Q: The target is a bacterial MORN repeat variant: MGKTCAEVPTPKSTPVKPTELIDGVTIKYHADGQSIWSRGRIIDGEPDGYWEWYRKDGTLKRSGHFNRGESVGEWITYDRDGQPYKRSQKANAAPDTLHKK

The starting binder is a nanobody: ELQLVESGGGLVQAGGSLTVSCAASGDISRILFIGWSRQAPGKERELVAEISRYGVTRYADTVKGRFTISRDNAKNTLYLQMNSLKPEDTAMYYCAAGRQYSSGRIRWHWGQGTQVTVSG

Structure prediction before any mutation:
């Protein structure tokens, strides 16, 4: 009594990155659970405001801003020494600055 | 072990100013984020202000333009200057740090808190 299908897809439990919510800020970890992957606020299910992304070695990889899920403003990619080496400008106008220089 | 000790809280009239301080000591390596959270009676603790190890600051919308976070790395001390205080700012203010441990995730540490009470 064999099935004609070689393999029926089982419901797949895709590993979700471990996540914490600390004082209203979401932290997502790399799958290894040892290093931060990204951090920022989520409002009504969408990323909002300033976000950072990290490599597994703990170095900052990228930073940028969202406006309710939409990438806005300048996005910066960093080298492993923490120096900006690439900048891109998203099409939408940047919101008012969230931090001062 | 990482230790965070807040000071500088007190009673102040609405419209006034206050600076709170956080001294960090002990196992201070690998702090990725350090800042201030607050908890008012009956409310969830919320992030008020923070500074990353790259010097990027973030503020809660409710305090933007009124509060300023800064740090003195030589003294391992974090400051929160609070201006134009409102009764709604009344809360226990906690120094908060996210420290990365080699065998696990970031562990969050809070100090004992310092009470800020804004009357009027």
């Amino acid at each position: 009594m064999g099935k004609t299908c070689a393999e029926v897809p089982t419901p797949k439990s895709t590993p979700v990155k471990p996540t914490e919510l600390i004082d209203g800020v979401t932290i997502k970890y790399h799958a290894d659970g040892q290093s931060i992957w990204s951090r920022g606020r989520i409002i009504d299910g969408e990323p909002d405001g300033y976000w950072e992304w990290y490599r597994k070695d703990g170095t900052l990889k990228r930073s940028g801003h969202f406006n309710r899920g939409e990438s806005v403003g300048e996005w910066i990619t960093y080298d492993r020494d923490g120096q900006p080496y690439k900048r891109s400008q998203k099409a939408n106008a940047a919101p008012d600055t969230l931090h001062k220089k | 072990e990482l230790q965070l000790v807040e000071s500088g809280g007190g009673l102040v009239q609405a419209g006034g100013s206050l600076t709170v301080s956080c001294a960090a000591s002990g196992d201070i390596s690998r702090i990725l984020f350090i800042g201030w959270s607050r908890q008012a009676p009956g409310k969830e603790r919320e992030l008020v202000a923070e500074i990353s190890r790259y010097g990027v600051t973030r503020y809660a919308d409710t305090v933007k333009g009124r509060f300023t976070i800064s740090r003195d790395n030589a003294k391992n001390t974090l400051y929160l200057q609070m201006n134009s205080l409102k009764p709604e700012d009344t809360a226990m203010y906690y120094c908060a740090a996210g420290r990365q441990y080699s065998s696990g995730r970031i562990r969050w540490h809070w100090g004992q808190g310092t009470q800020v009470t804004v009357s009027g």

Where do they meet?

A: The site spans target strands bearing hydrophobic I22, V25 and I27, several tyrosines, and charged R39 and E52, plus loops containing D23, Q34 and G58. Numbering runs sequentially along each chain, without an antibody scheme. All structures and binding outcomes here are computed, not measured.

Q: What does T57S do in the binder's CDR2?

A: T57 has no consistent target contact, and the edit is predicted to be neutral. Serine only grazes target L98, so the lost methyl probably matters little. T57 stays.

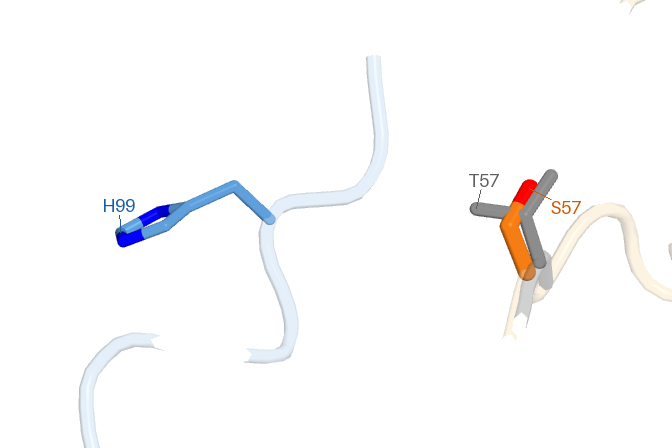
T57S near target H99, with the old side chain gray, the new one orange and target residues blue. The close-ups each come from a single predicted structure, whose polar contacts are dashed; some don't hold up in repeat predictions, and the text doesn't count them.

Q: And W108E, in CDR3?

A: W108 rests against target I22 and I27. Predicted affinity decreases sharply, and the mutant cannot be placed reliably. A carboxylate likely suits this hydrophobic patch poorly.

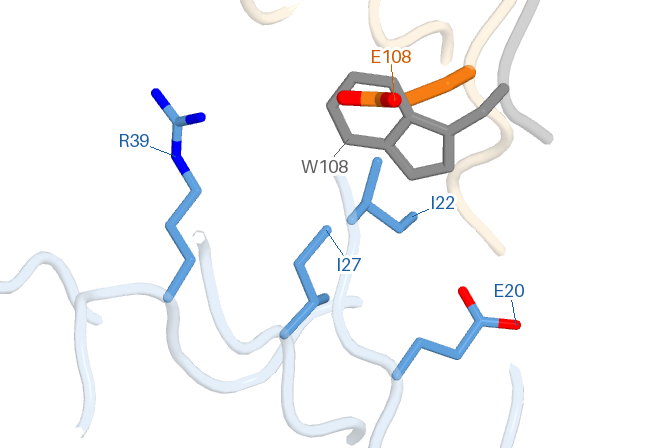
W108E with target E20, I22, I27 and R39.

Q: What about W108V?

A: Replacing the same ring over the isoleucines with valine also ranks far lower, leaving the binding mode uncertain. Valine is hydrophobic but perhaps too short to cover them. W108 stays.

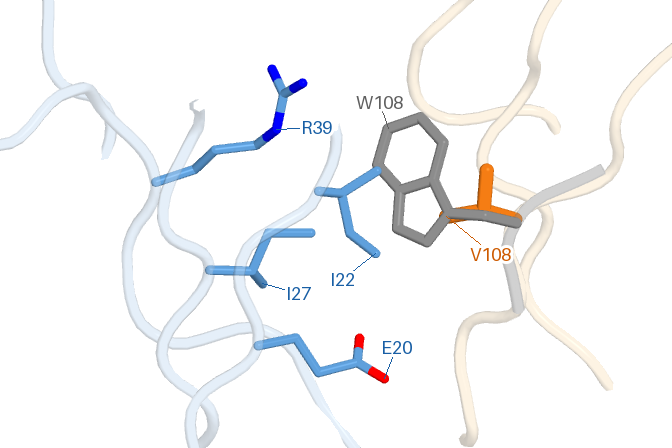
W108V overlaid on the earlier pose, with target I22 and I27.

Q: How does S52Y fare in CDR2?

A: S52 lightly contacts target E52. The edit is predicted to be deleterious and is dropped. No dependable pose emerges, though a ring may crowd this spot.

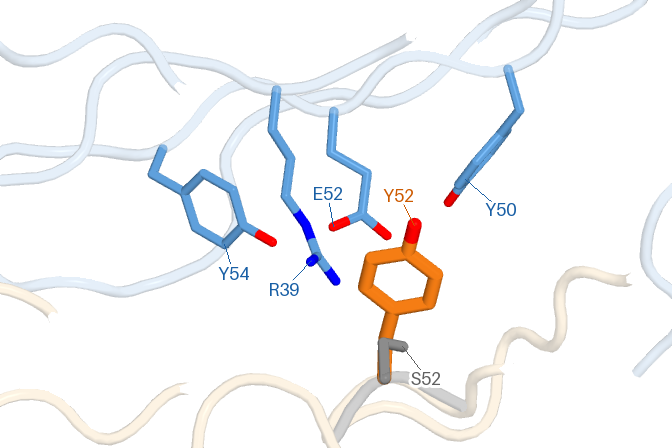
S52Y with target R39, Y50, E52 and Y54.

Q: What about Y54V in the same loop?

A: Binder Y54 lies against target L60 and hydrogen-bonds to its backbone. Predicted affinity increases, and this mutant becomes the working design. The binder shifts, V54 meets target Y78, and binder S52 gains a hydrogen bond to target E52. The smaller side chain may let CDR2 settle better.

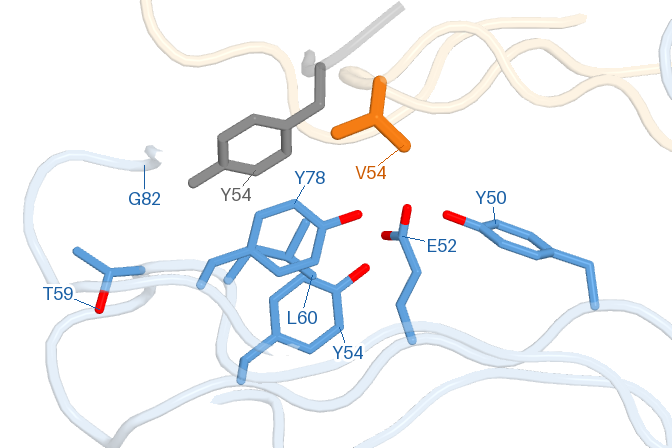
Y54V with target E52, L60, Y78 and G82.

Q: And F33M, in CDR1?

A: F33 sits against target R39 in the working design. The mutant ranks far lower, with no trustworthy placement. Flexible methionine probably cannot replace a flat ring beside arginine's guanidinium group.

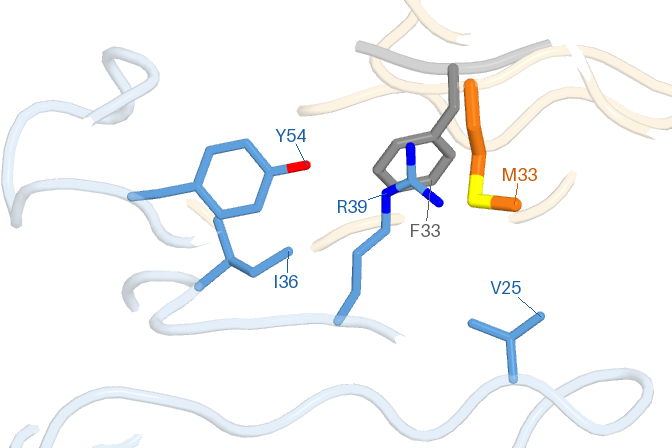
F33M with target V25, I36, R39 and Y54.

Q: What does F33E do?

A: It trades that ring beside target R39 for a negative charge, which is computed to be strongly unfavorable. The pose is unresolved, but both mutants suggest that aromatic shape matters here, even over complementary charge. F33 stays.

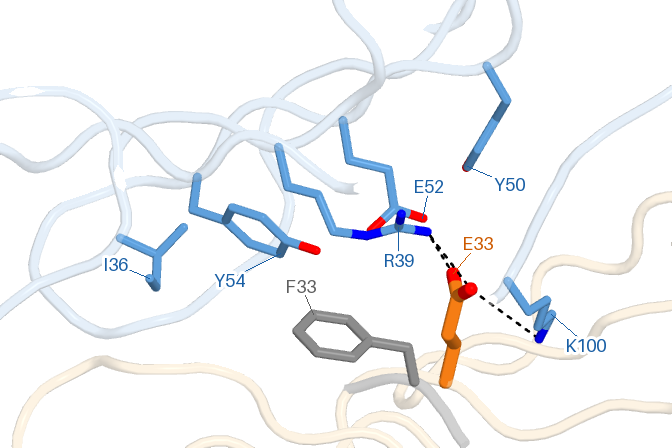
F33E with target I36, R39, E52 and Y54.

Q: And R53I, in CDR2?

A: R53 now only brushes target G58 and L60. Predicted affinity decreases, so arginine remains. Isoleucine skims target E52, Y54 and L60, while binder R105 gains a main-chain hydrogen bond with target Q34. These contacts do not explain the decline.

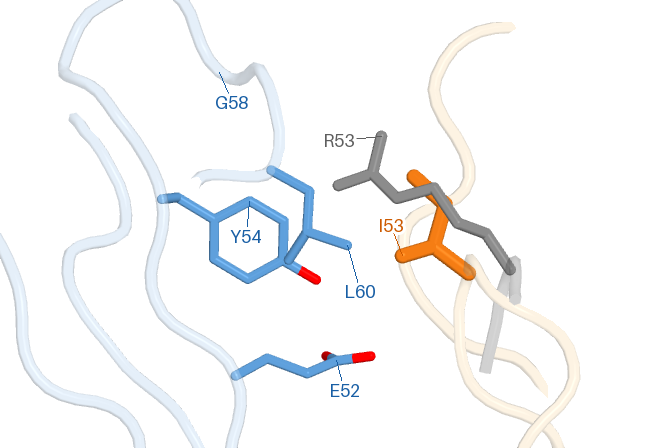
R53I with target E52, Y54, G58 and L60.

Q: What happens with V54W?

A: V54 leans on target Y78. The mutant ranks lower, and valine is kept. Tryptophan reaches target Y54, T59, L60 and G82, and binder R105 bonds to the backbone of target Q34, but binder S52 loses its hydrogen bond to target E52. Like tyrosine, this large ring may keep CDR2 from seating well.

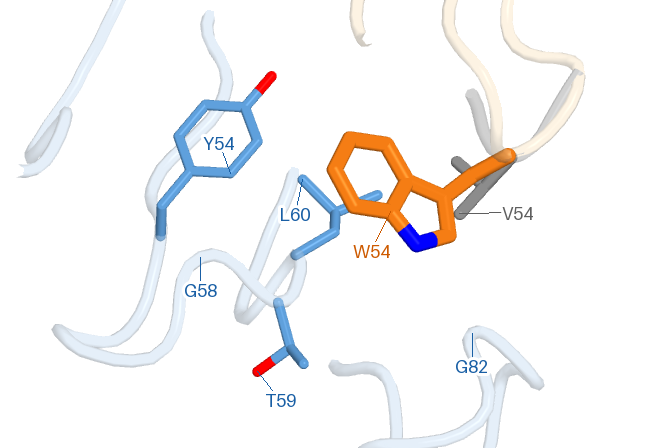
V54W with target Y54, T59, L60 and G82, the old binder overlaid on the new pose.

Q: And nearby V56N?

A: V56 makes nonpolar contact with target Y50. The edit is predicted to be beneficial and joins the working design. Asparagine keeps that contact and hydrogen-bonds to target Y50 and Y78, suggesting that an amide suits their hydroxyls. The pose also shifts, bringing binder L32, F33 and V54 against target G58, Y54 and G82, respectively.

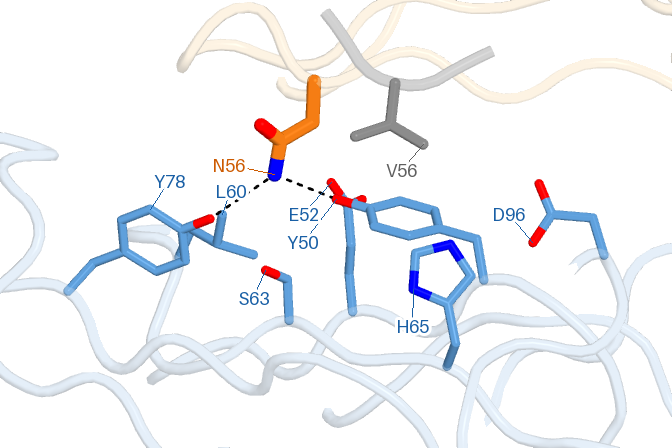
V56N with target Y50, S63 and Y78.

Q: What about E50Q, in CDR2?

A: E50 forms a salt bridge with target R39 but lies near the like charge of target E52. Predicted affinity decreases steeply, and no reliable complex emerges. Losing the bridge presumably costs more than relieving the repulsion gains.

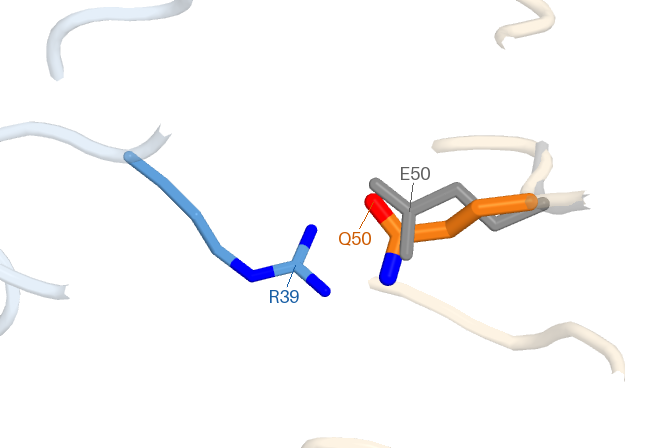
E50Q overlaid on the earlier pose, with target R39.

Q: How does S52Y fare on this working design?

A: Here S52 hydrogen-bonds to target E52. The edit is computed to be strongly unfavorable and is set aside. The geometry is uncertain, but tyrosine may both break that bond and crowd its neighbors.

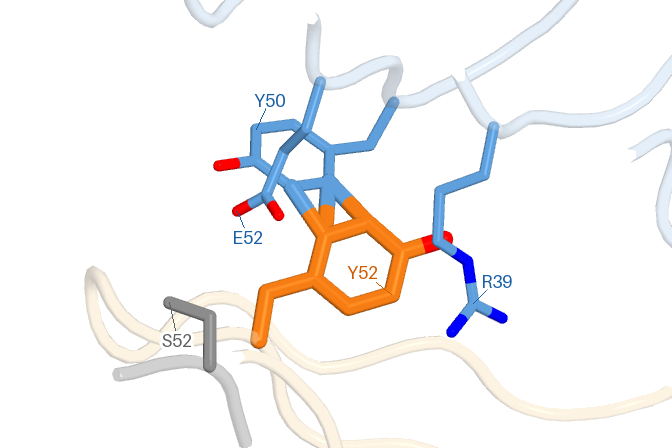
S52Y with target R39, Y50 and E52.

Q: And E50M?

A: This removes the glutamate paired with target R39 and close to target E52. The mutant ranks far lower and has no convincing pose. With polar and nonpolar replacements both faring badly, the charge itself seems important. E50 stays.

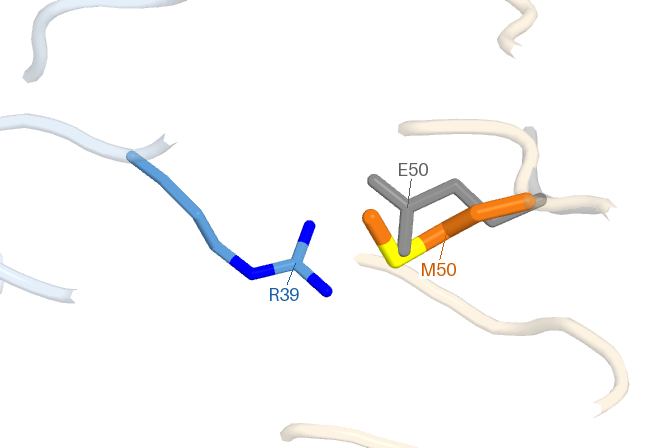
E50M overlaid on the earlier pose, with target R39.

Q: What does W108F do?

A: W108 now touches target R39 as well as I22 and I27. Predicted affinity increases, and the edit is carried forward. Phenylalanine still covers both isoleucines, binder W110 gains packing against target D23, and binder F33 loses contact with target Y54. Given the glutamate and valine results, this patch seems to favor a ring, and the smaller one may fit more easily.

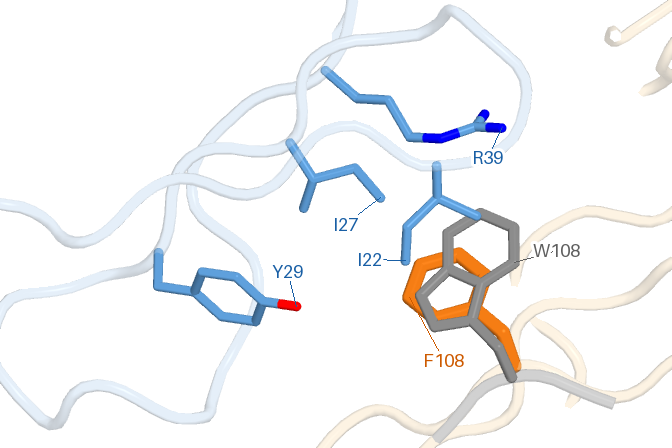
W108F with target I22, I27, Y29 and R39.

Q: And S52N?

A: In this working design, S52 has only glancing contact with target E52. The mutant ranks higher and takes over as the working design. Asparagine hydrogen-bonds to target Y50 and E52, probably because it reaches farther than serine without tyrosine's bulk.

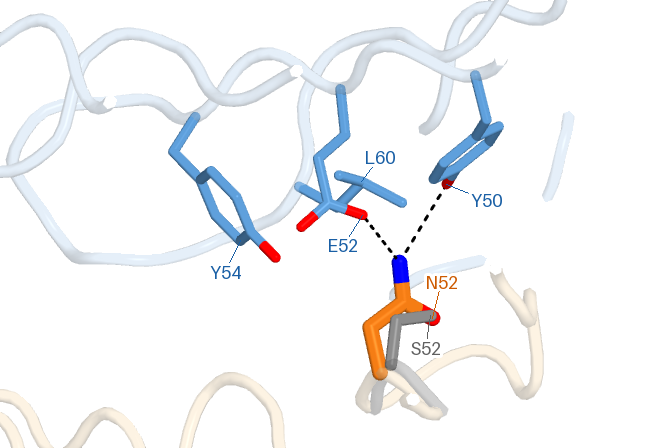
S52N with target Y50, E52, Y54 and L60.

Q: What about Q100N, in CDR3?

A: Q100 hydrogen-bonds to the backbone of target K56 and G58. The edit is predicted to be neutral, so Q100 stays. The shorter amide only grazes target D57 and G58, while the backbone of binder G104 gains a hydrogen bond to target S35, which may compensate.

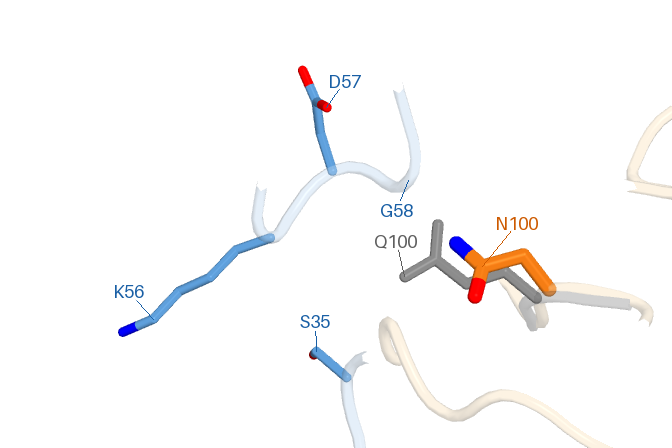
Q100N with target S35, K56, D57 and G58.

Q: Which design ranks highest overall?

A: The one carrying S52N+Y54V+V56N+W108F: ELQLVESGGGLVQAGGSLTVSCAASGDISRILFIGWSRQAPGKERELVAEINRVGNTRYADTVKGRFTISRDNAKNTLYLQMNSLKPEDTAMYYCAAGRQYSSGRIRFHWGQGTQVTVSG

It ranks far higher than the start, and its interface is predicted with confidence.

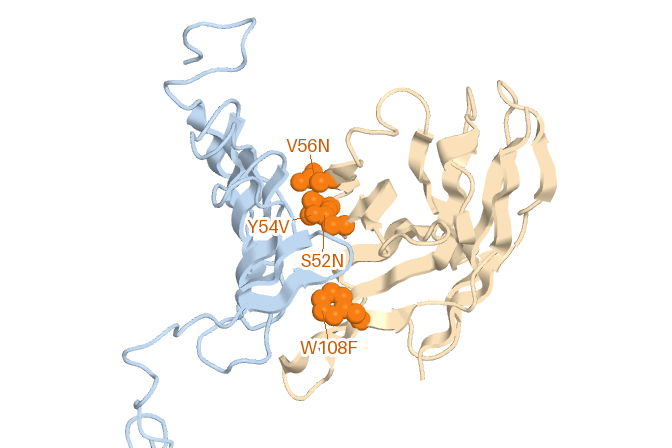
The final complex, with the target pale blue, the binder pale orange and side chains that differ from the start as orange spheres.

Q: What does this target want from a binder?

A: The predictions favor aromatic F33 and negatively charged E50 around target R39, and an aromatic ring at binder position 108, preferably phenylalanine, over target I22 and I27. In CDR2 they favor compact amides at 52 and 56, hydrogen-bonding among target Y50, E52 and Y78, with small hydrophobic V54 and a retained R53. Binder framework residues S37, R45, L47 and W110 also hold target D23 in the model, though no mutant tests them.

The predictions disfavor neutralizing binder position 50, removing the ring at 33 or 108, and putting bulky aromatics at 52 or 54.